# Fitting a nanobody to a TonB family protein

The starting design is a nanobody (VHH) modelled against a TonB family protein from Rhodobacterales. The structures and binding effects described here come from computation, and experiments could tell a different story.

Target sequence: MARISSVGRPSVNARGTAVVRFTINARGGLSSAGIVRSSGSRQLDNAAVQVIHNAIPFLRPPAGARRTFSINIQGR

Starting nanobody: QVQLQESGGGLVQAGGSLRLSCAASERIFRFPAMGWFRQAPGREREFLAQINRRGDITYYAESVKDRTTISRDNAKNTVYLEMNNLNADDTGIYFCAAQLRRRGSSLFGYDYWGQGTQVTVSS

Computed backbone of the complex, before any changes:
Amino acid sequence: MARISSVGRPSVNARGTAVVRFTINARGGLSSAGIVRSSGSRQLDNAAVQVIHNAIPFLRPPAGARRTFSINIQGR
Amino acid sequence: QVQLQESGGGLVQAGGSLRLSCAASERIFRFPAMGWFRQAPGREREFLAQINRRGDITYYAESVKDRTTISRDNAKNTVYLEMNNLNADDTGIYFCAAQLRRRGSSLFGYDYWGQGTQVTVSS
Repeated sequence: MARISSVGRPSVNARGTAVVRFTINARGGLSSAGIVRSSGSRQLDNAAVQVIHNAIPFLRPPAGARRTFSINIQGR
Repeated sequence: QVQLQESGGGLVQAGGSLRLSCAASERIFRFPAMGWFRQAPGREREFLAQINRRGDITYYAESVKDRTTISRDNAKNTVYLEMNNLNADDTGIYFCAAQLRRRGSSLFGYDYWGQGTQVTVSS
């Protein structure tokens, strides 16, 4: 009983976290994207970049400024 | 009727940490995304973080990513924002929000908003 609550989830390479930094332009389109931290899995890393491409165009950011964001995608 | 309720604000010393909670109705909590924003006096509301329904995709404003974590607890219908290393620029009203529509995974198209919780960072 207690062991399940203390661990939560197993740790494996396929279940790592990919971190991608990206910048959008004033119209919500993608200006740039790059992997900041590999998950250790090429499949998960590729999926992380694909999430951003599937999300464009974003709704317009607040007036005047480009915005840079990070996306974290956790594998299962 | 209150659909989103923030709590956990207040006075925090510089260099300290905070953990905000956003209790959501069951209906709102099932929306595709929930997020946190803040508004400093005299400034426009700014995006901080977003989490999807499954909790496996999170977004962060680059300016705060190194010290900010968004998370969710599905058993309690609650979304959290943790921020470390606070400074005076973090003072403001923090808002929880929810996105009804998955329109391009927008970071700015939120449909439902809480009333906000004040965070004040003192030196």

Residues are numbered sequentially along each chain, without an antibody numbering scheme.

The nanobody lies along a target strand, with binder D56, T58, Y60 and E62 making backbone hydrogen bonds to target Q74, N72, S70 and T68, respectively. Binder E62 also forms a salt bridge with target R21. In CDR2, I57 packs against target V51, I71 and I73, and Y59 against target F22 and I71.

From CDR3, S106 touches target L59, L107 meets target F58 and F69, and F108 rests on target P61, P62 and F69. Framework F47 also reaches target F69. Positive charges lie close together at binder R54 and target R76, and at binder K65 and target R21.

Each candidate is built on the running best and compared with it, beginning with this design.

## 1. S106Y/F108D

With S106Y/F108D in CDR3, predicted affinity is far lower. No reliable pose emerges. Aspartate puts a charge where a ring lay on target P61, P62 and F69, while tyrosine adds bulk beside target L59. Burying a carboxylate is probably costly, but the two effects cannot be separated.

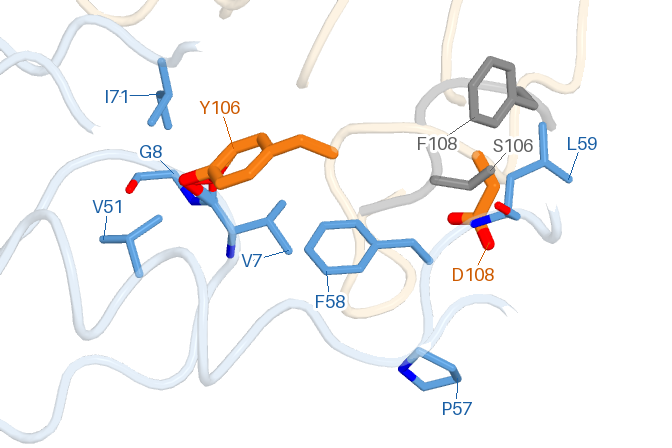
S106Y/F108D near target F58 and L59, with old side chains in gray, new ones in orange and target residues in blue. Dashes in these pictures mark polar contacts in a single prediction; the description keeps to bonds found in a majority of the models.

## 2. I57D/S106V

The pair I57D/S106V is predicted to be strongly deleterious. The model cannot place this candidate with confidence. Binder I57 covered target V51, I71 and I73, a greasy patch that would poorly repay stripping water from aspartate. Valine also removes the hydroxyl at binder 106 and may share the blame.

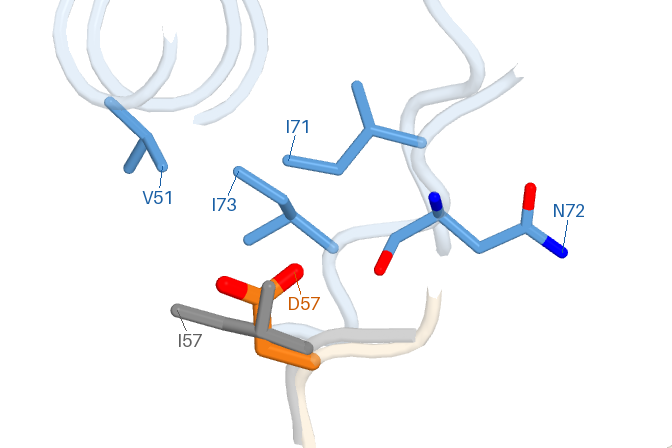
I57D, overlaid on the earlier pose, with target V51, I71 and I73.

## 3. G109N

Predicted affinity is higher with G109N in CDR3. Asparagine only grazes target L59, as glycine did, but nearby binder S105 now packs on target A55 and F58 and hydrogen-bonds to the A55 backbone. Replacing a flexible glycine may steady the loop and help indirectly. This candidate becomes the running best.

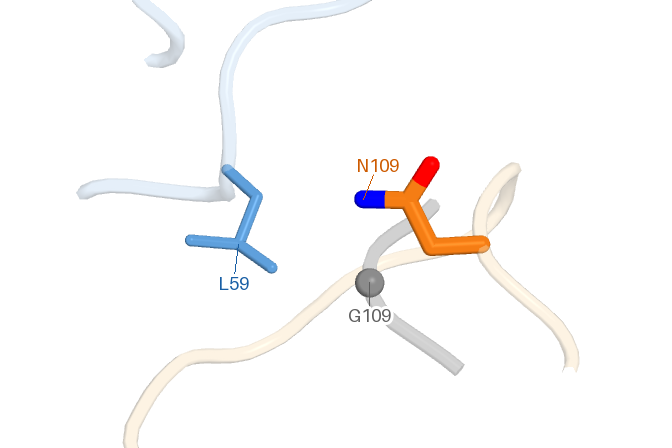
G109N beside target L59.

## 4. S106Y/L107S

Combining S106Y and L107S makes predicted affinity much lower. The pose becomes uncertain. Serine is too small and polar to reproduce the packing of binder L107 on target F69, and tyrosine might crowd target L59. Either could account for the loss.

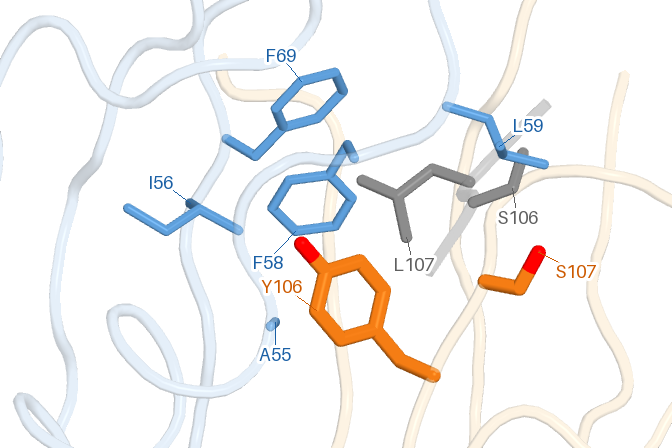
S106Y/L107S, overlaid on the earlier pose, with target F58, L59 and F69.

## 5. L107M

L107M is predicted to be highly deleterious. Leucine packed on target F69, and methionine extends to target F22 and F58 as well. Elsewhere, binder E46 gains a salt bridge to target R66 and binder N109 packs on target L59, while binder S105 stops packing on target A55. These contacts do not explain so large a drop, though a flexible, unbranched chain may cost more to hold in place.

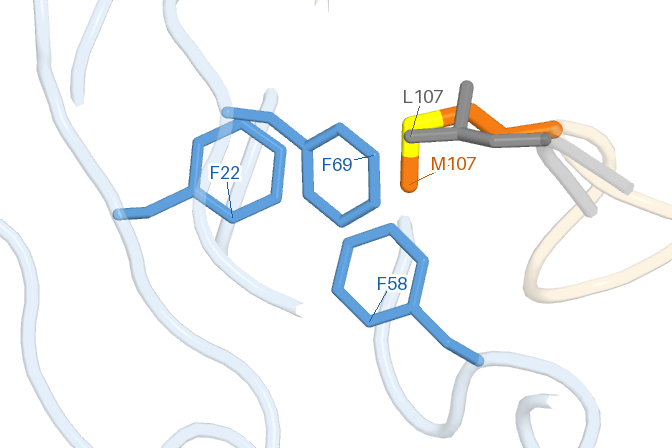
L107M among target F22, F58 and F69.

## 6. F108N

For F108N, predicted affinity is far lower. There is no dependable pose to inspect. In the running best, binder F108 spans target P61, P62, A65 and F69. Aromatic rings stack well on prolines, and a small polar amide presumably leaves this surface poorly covered even though it carries no charge.

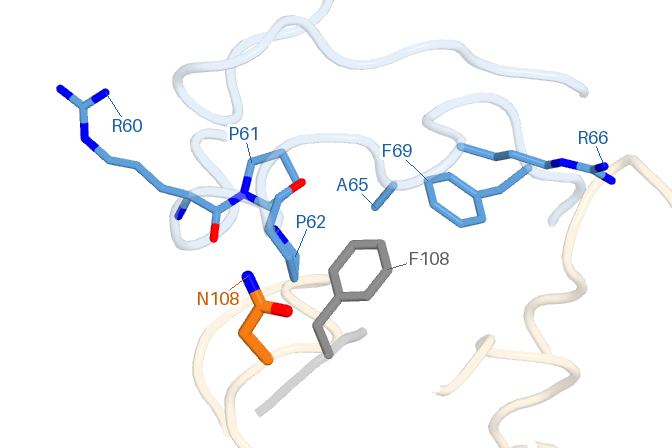
F108N, overlaid on the earlier pose, with target P61, P62, A65 and F69.

## 7. F108L

F108L is predicted to be strongly deleterious. Leucine keeps hold of target P61 but loses P62, A65 and F69, and new packing of binder N109 on target L59 does not compensate. Hydrophobicity alone seems insufficient here, and the reach and flat face of the ring probably matter.

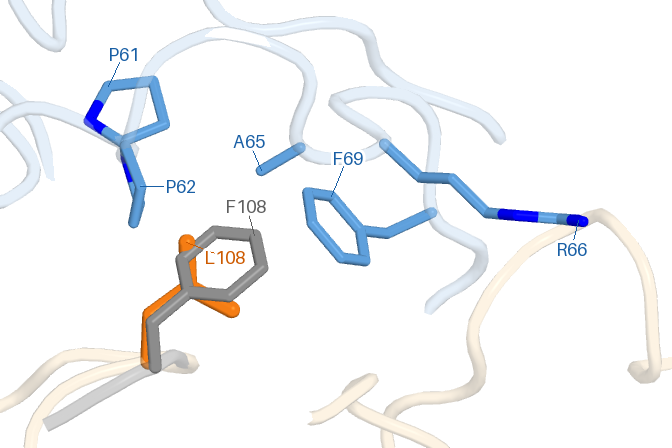
F108L with target P61, P62, A65 and F69.

## 8. D56N/F108L

Predicted affinity is much lower with D56N/F108L. Leucine again packs only on target P61. In CDR2, asparagine preserves the backbone bond to target Q74 but gives up the salt bridge that aspartate makes to target R9 in the running best. Binder E46 pairs with target R66, and binder R54 is no longer close to target R76. Since F108L alone causes a large drop, this says little about D56N.

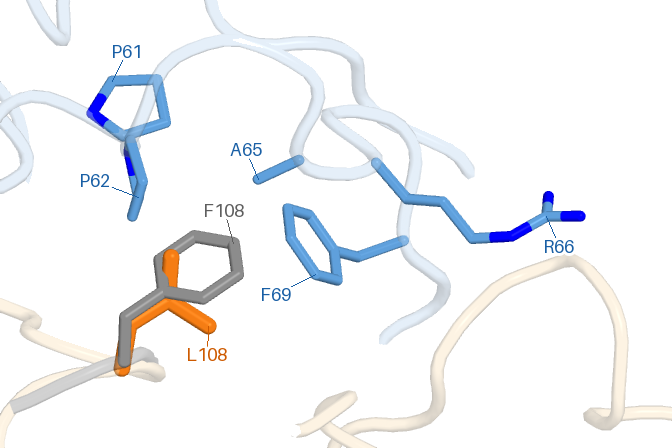
F108L in this candidate, with target P61, P62, A65 and F69.

## 9. Y59T

Y59T in CDR2 is predicted to be roughly neutral. Threonine still packs on target F22 but loses target I71, and binder E46 forms its salt bridge to target R66. The ring appears dispensable, perhaps because a β-branched residue suits this extended stretch, or because the new bridge offsets lost packing. The running best keeps its tyrosine.

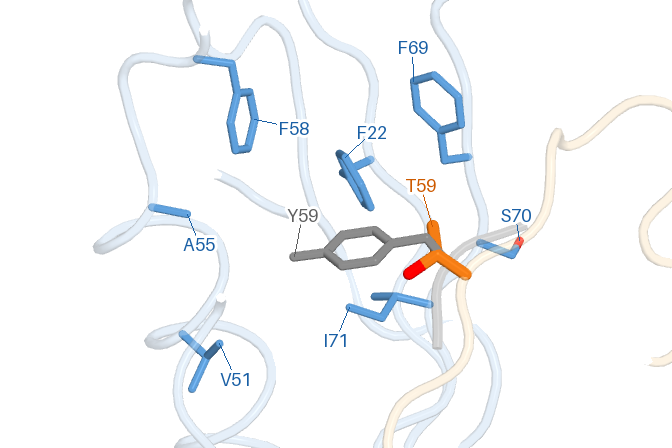
Y59T with target F22 and I71.

## 10. F108K

With F108K, predicted affinity is far lower. The model finds no convincing placement. Lysine has a long aliphatic stem, but it is flexible and ends in a charge, which probably makes it a poor cover for target P61, P62, A65 and F69.

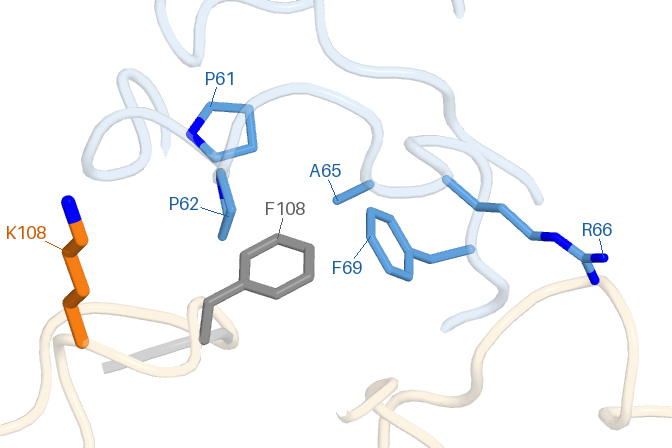
F108K, overlaid on the earlier pose, with target P61, P62, A65 and F69.

## 11. D56L/R103W

D56L/R103W is predicted to be beneficial. Leucine trades the salt bridge with target R9 for packing on target R76, keeping the backbone bond to target Q74. In CDR3, arginine had no persistent target contact, and tryptophan merely brushes target L59.

Binder F108 now also packs on target I24 and F58, whereas binder S105 loses its packing on F58 and its hydrogen bonds to the backbone of target A55 and L59. Better nonpolar burial may outweigh the lost polar contacts, but neither substitution can be credited alone. Both join G109N in the running best.

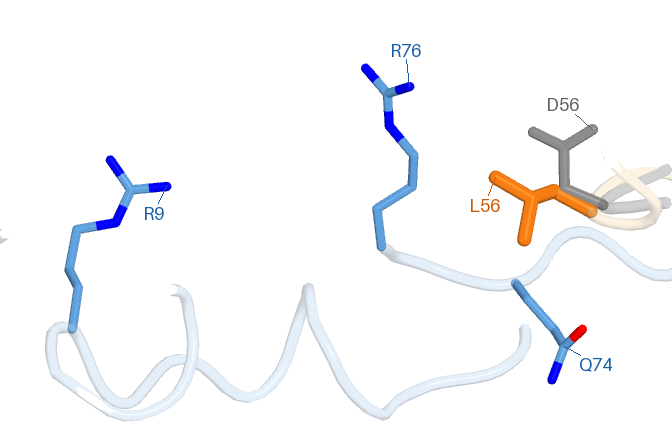
D56L with target R9, Q74 and R76.

## 12. Y59L/S105N

Predicted affinity is much lower for Y59L/S105N. Leucine retains target F22 and I71 and adds F69, while asparagine leaves target A55 and only skims target R3, F58 and L59. The pose shifts: binder T58 gains a hydrogen bond to target N72, but binder I57, L107 and F108 lose target I73, F58 and I24, respectively. That loosened packing may explain the loss, though either substitution could have caused it.

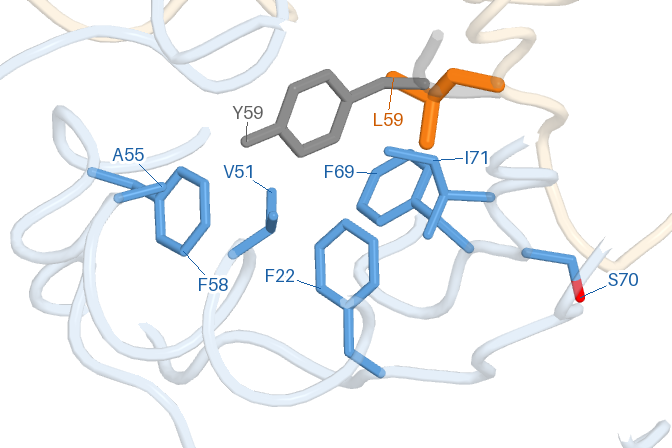
Y59L with target F22, F69 and I71.

## 13. T58L

The CDR2 substitution T58L is predicted to be severely deleterious. No trustworthy pose remains. Threonine bonded to target N72 through its backbone, which leucine could also do in principle, so the contacts offer no direct explanation. Threonine's preference for strand geometry may help hold the pairing together.

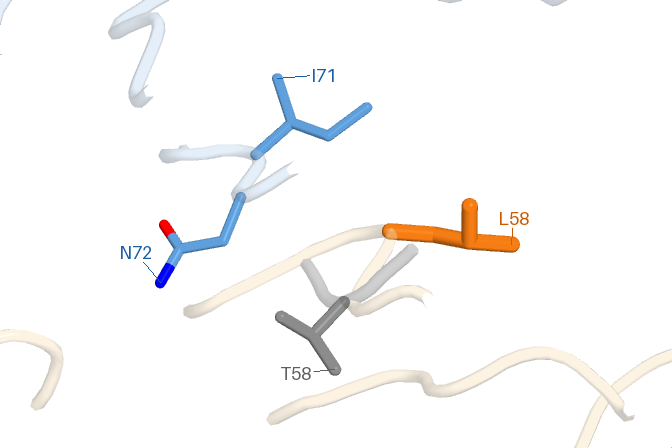
T58L, overlaid on the earlier pose, with target I71 and N72.

## 14. F108I

F108I leaves predicted affinity far lower. The complex cannot be modelled confidently. Binder F108 now lies against target I24, F58, P61, P62 and F69, and isoleucine, like leucine, is probably too short and the wrong shape to span them.

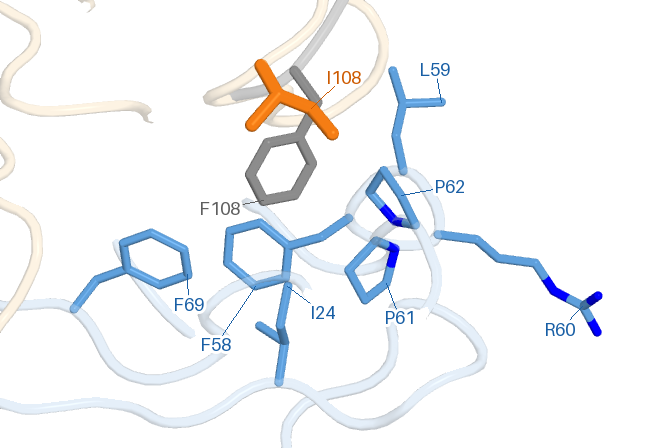
F108I with target I24, F58, P61, P62 and F69.

## 15. F108E

F108E is predicted to be strongly deleterious. Its placement is unresolved. Glutamate would bring a carboxylate into the nonpolar site around target I24, F58 and F69. With lysine also disfavored, neither sign of charge appears to suit this position.

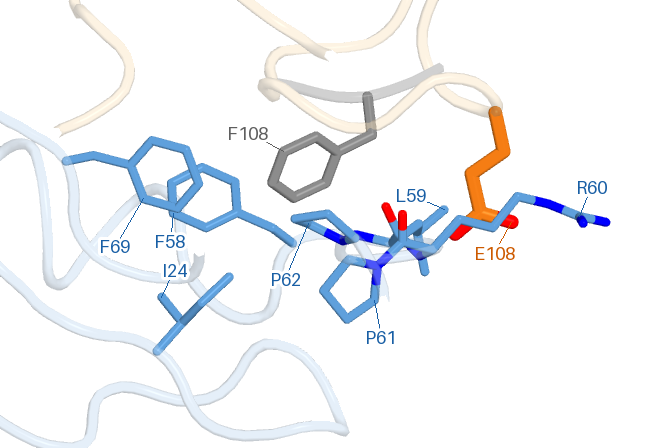
F108E, overlaid on the earlier pose, with target I24, F58, P61, P62 and F69.

## 16. L107I

Predicted affinity is essentially unchanged by L107I. Isoleucine packs on target F58 and F69 just as leucine does in the running best, and binder S106 picks up contact with F58. Set beside methionine, this suggests a preference for a compact, branched hydrophobe, with some freedom in where it branches. Leucine is retained.

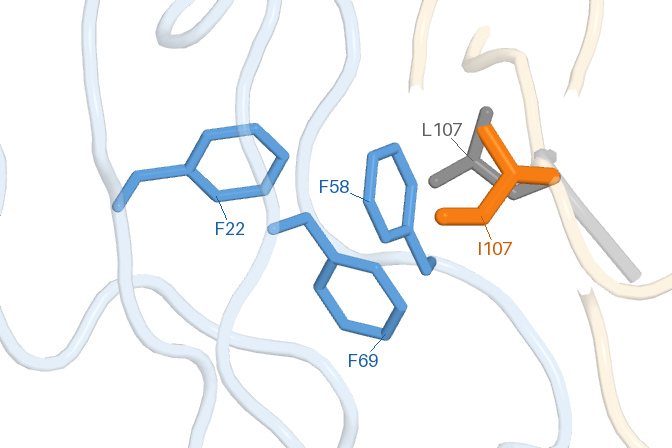
L107I with target F22, F58 and F69.

## 17. F108S

For F108S, predicted affinity is much lower. The model settles on no credible pose. Serine would leave most of the space between target I24, F58, P61, P62 and F69 empty, and offers a hydroxyl to a largely nonpolar surface.

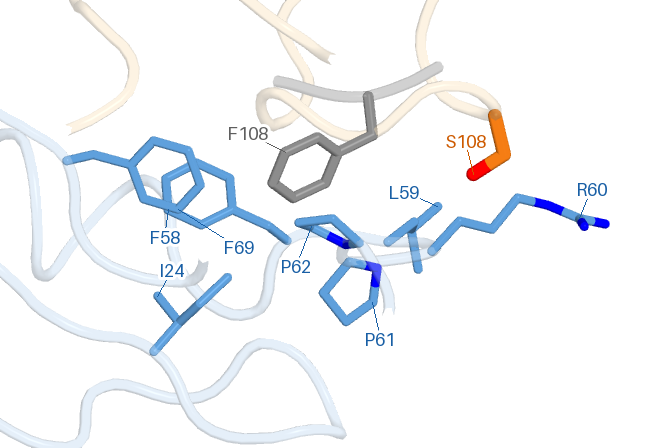
F108S, overlaid on the earlier pose, with target I24, F58, P61, P62 and F69.

## 18. I57L

I57L is predicted to be deleterious. Leucine keeps target I71 and I73 but loses V51, and binder F108 loses target F58. In CDR3, S105 regains packing on target F58 and a backbone bond to target L59, and S106 packs on L59, without making up the difference. Isoleucine's branching probably fits this patch, and the strand conformation, better.

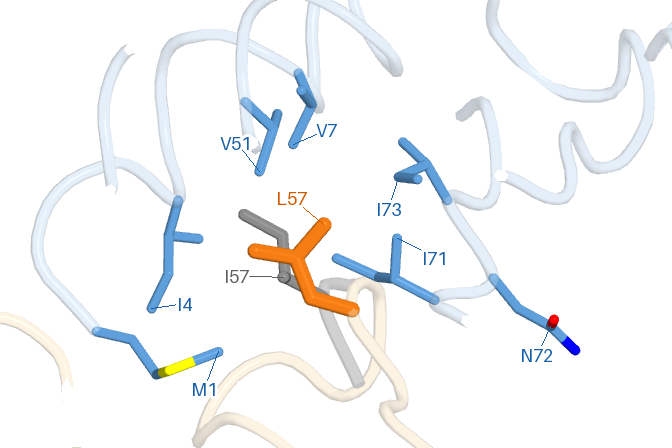
I57L with target V51, I71 and I73.

## What the target wants

The best design overall is candidate 11, carrying D56L/R103W/G109N. Its predicted affinity is higher than that of the starting nanobody, and its interface is modelled with confidence.

Final nanobody: QVQLQESGGGLVQAGGSLRLSCAASERIFRFPAMGWFRQAPGREREFLAQINRRGLITYYAESVKDRTTISRDNAKNTVYLEMNNLNADDTGIYFCAAQLRRWGSSLFNYDYWGQGTQVTVSS

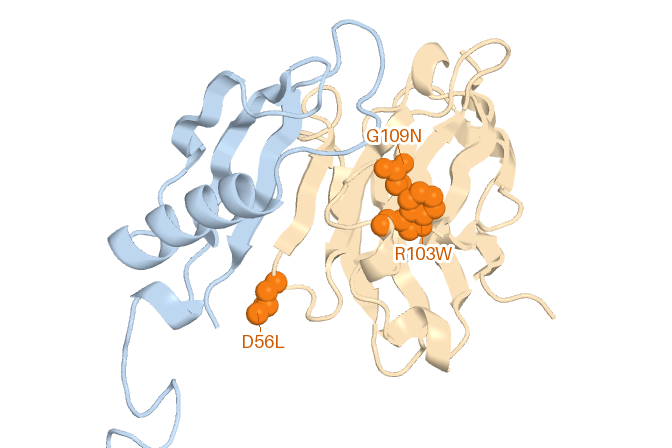
The final complex, with the target in pale blue, the binder in pale orange and side chains that differ from the start as orange spheres.

The predictions favor a binder that combines strand pairing with closely fitted hydrophobic packing. Binder positions 56, 58, 60 and 62 supply the backbone bonds along target T68 to Q74, with threonine preferred over leucine at 58. The salt bridge from binder E62 to target R21 persists, although it is untested. Binder 57 is best as isoleucine against target V51, I71 and I73, while binder 59 accepts tyrosine or threonine.

In CDR3, the clearest preference is for phenylalanine at 108, against target I24, F58, P61, P62 and F69. Every aliphatic, polar or charged replacement tried is predicted to be strongly deleterious, and other aromatics remain unexplored. Binder 107 suits leucine or isoleucine over target F58 and F69, but not methionine. Serines at 105 and 106 are the cautious choice, since they are replaced only in paired substitutions.

The predicted gains come from the edges, with asparagine at binder 109 and the combination of leucine at 56 and tryptophan at 103. The models argue against putting charge on the nonpolar patches, shrinking the ring at 108, or assuming that more contacts mean a better fit.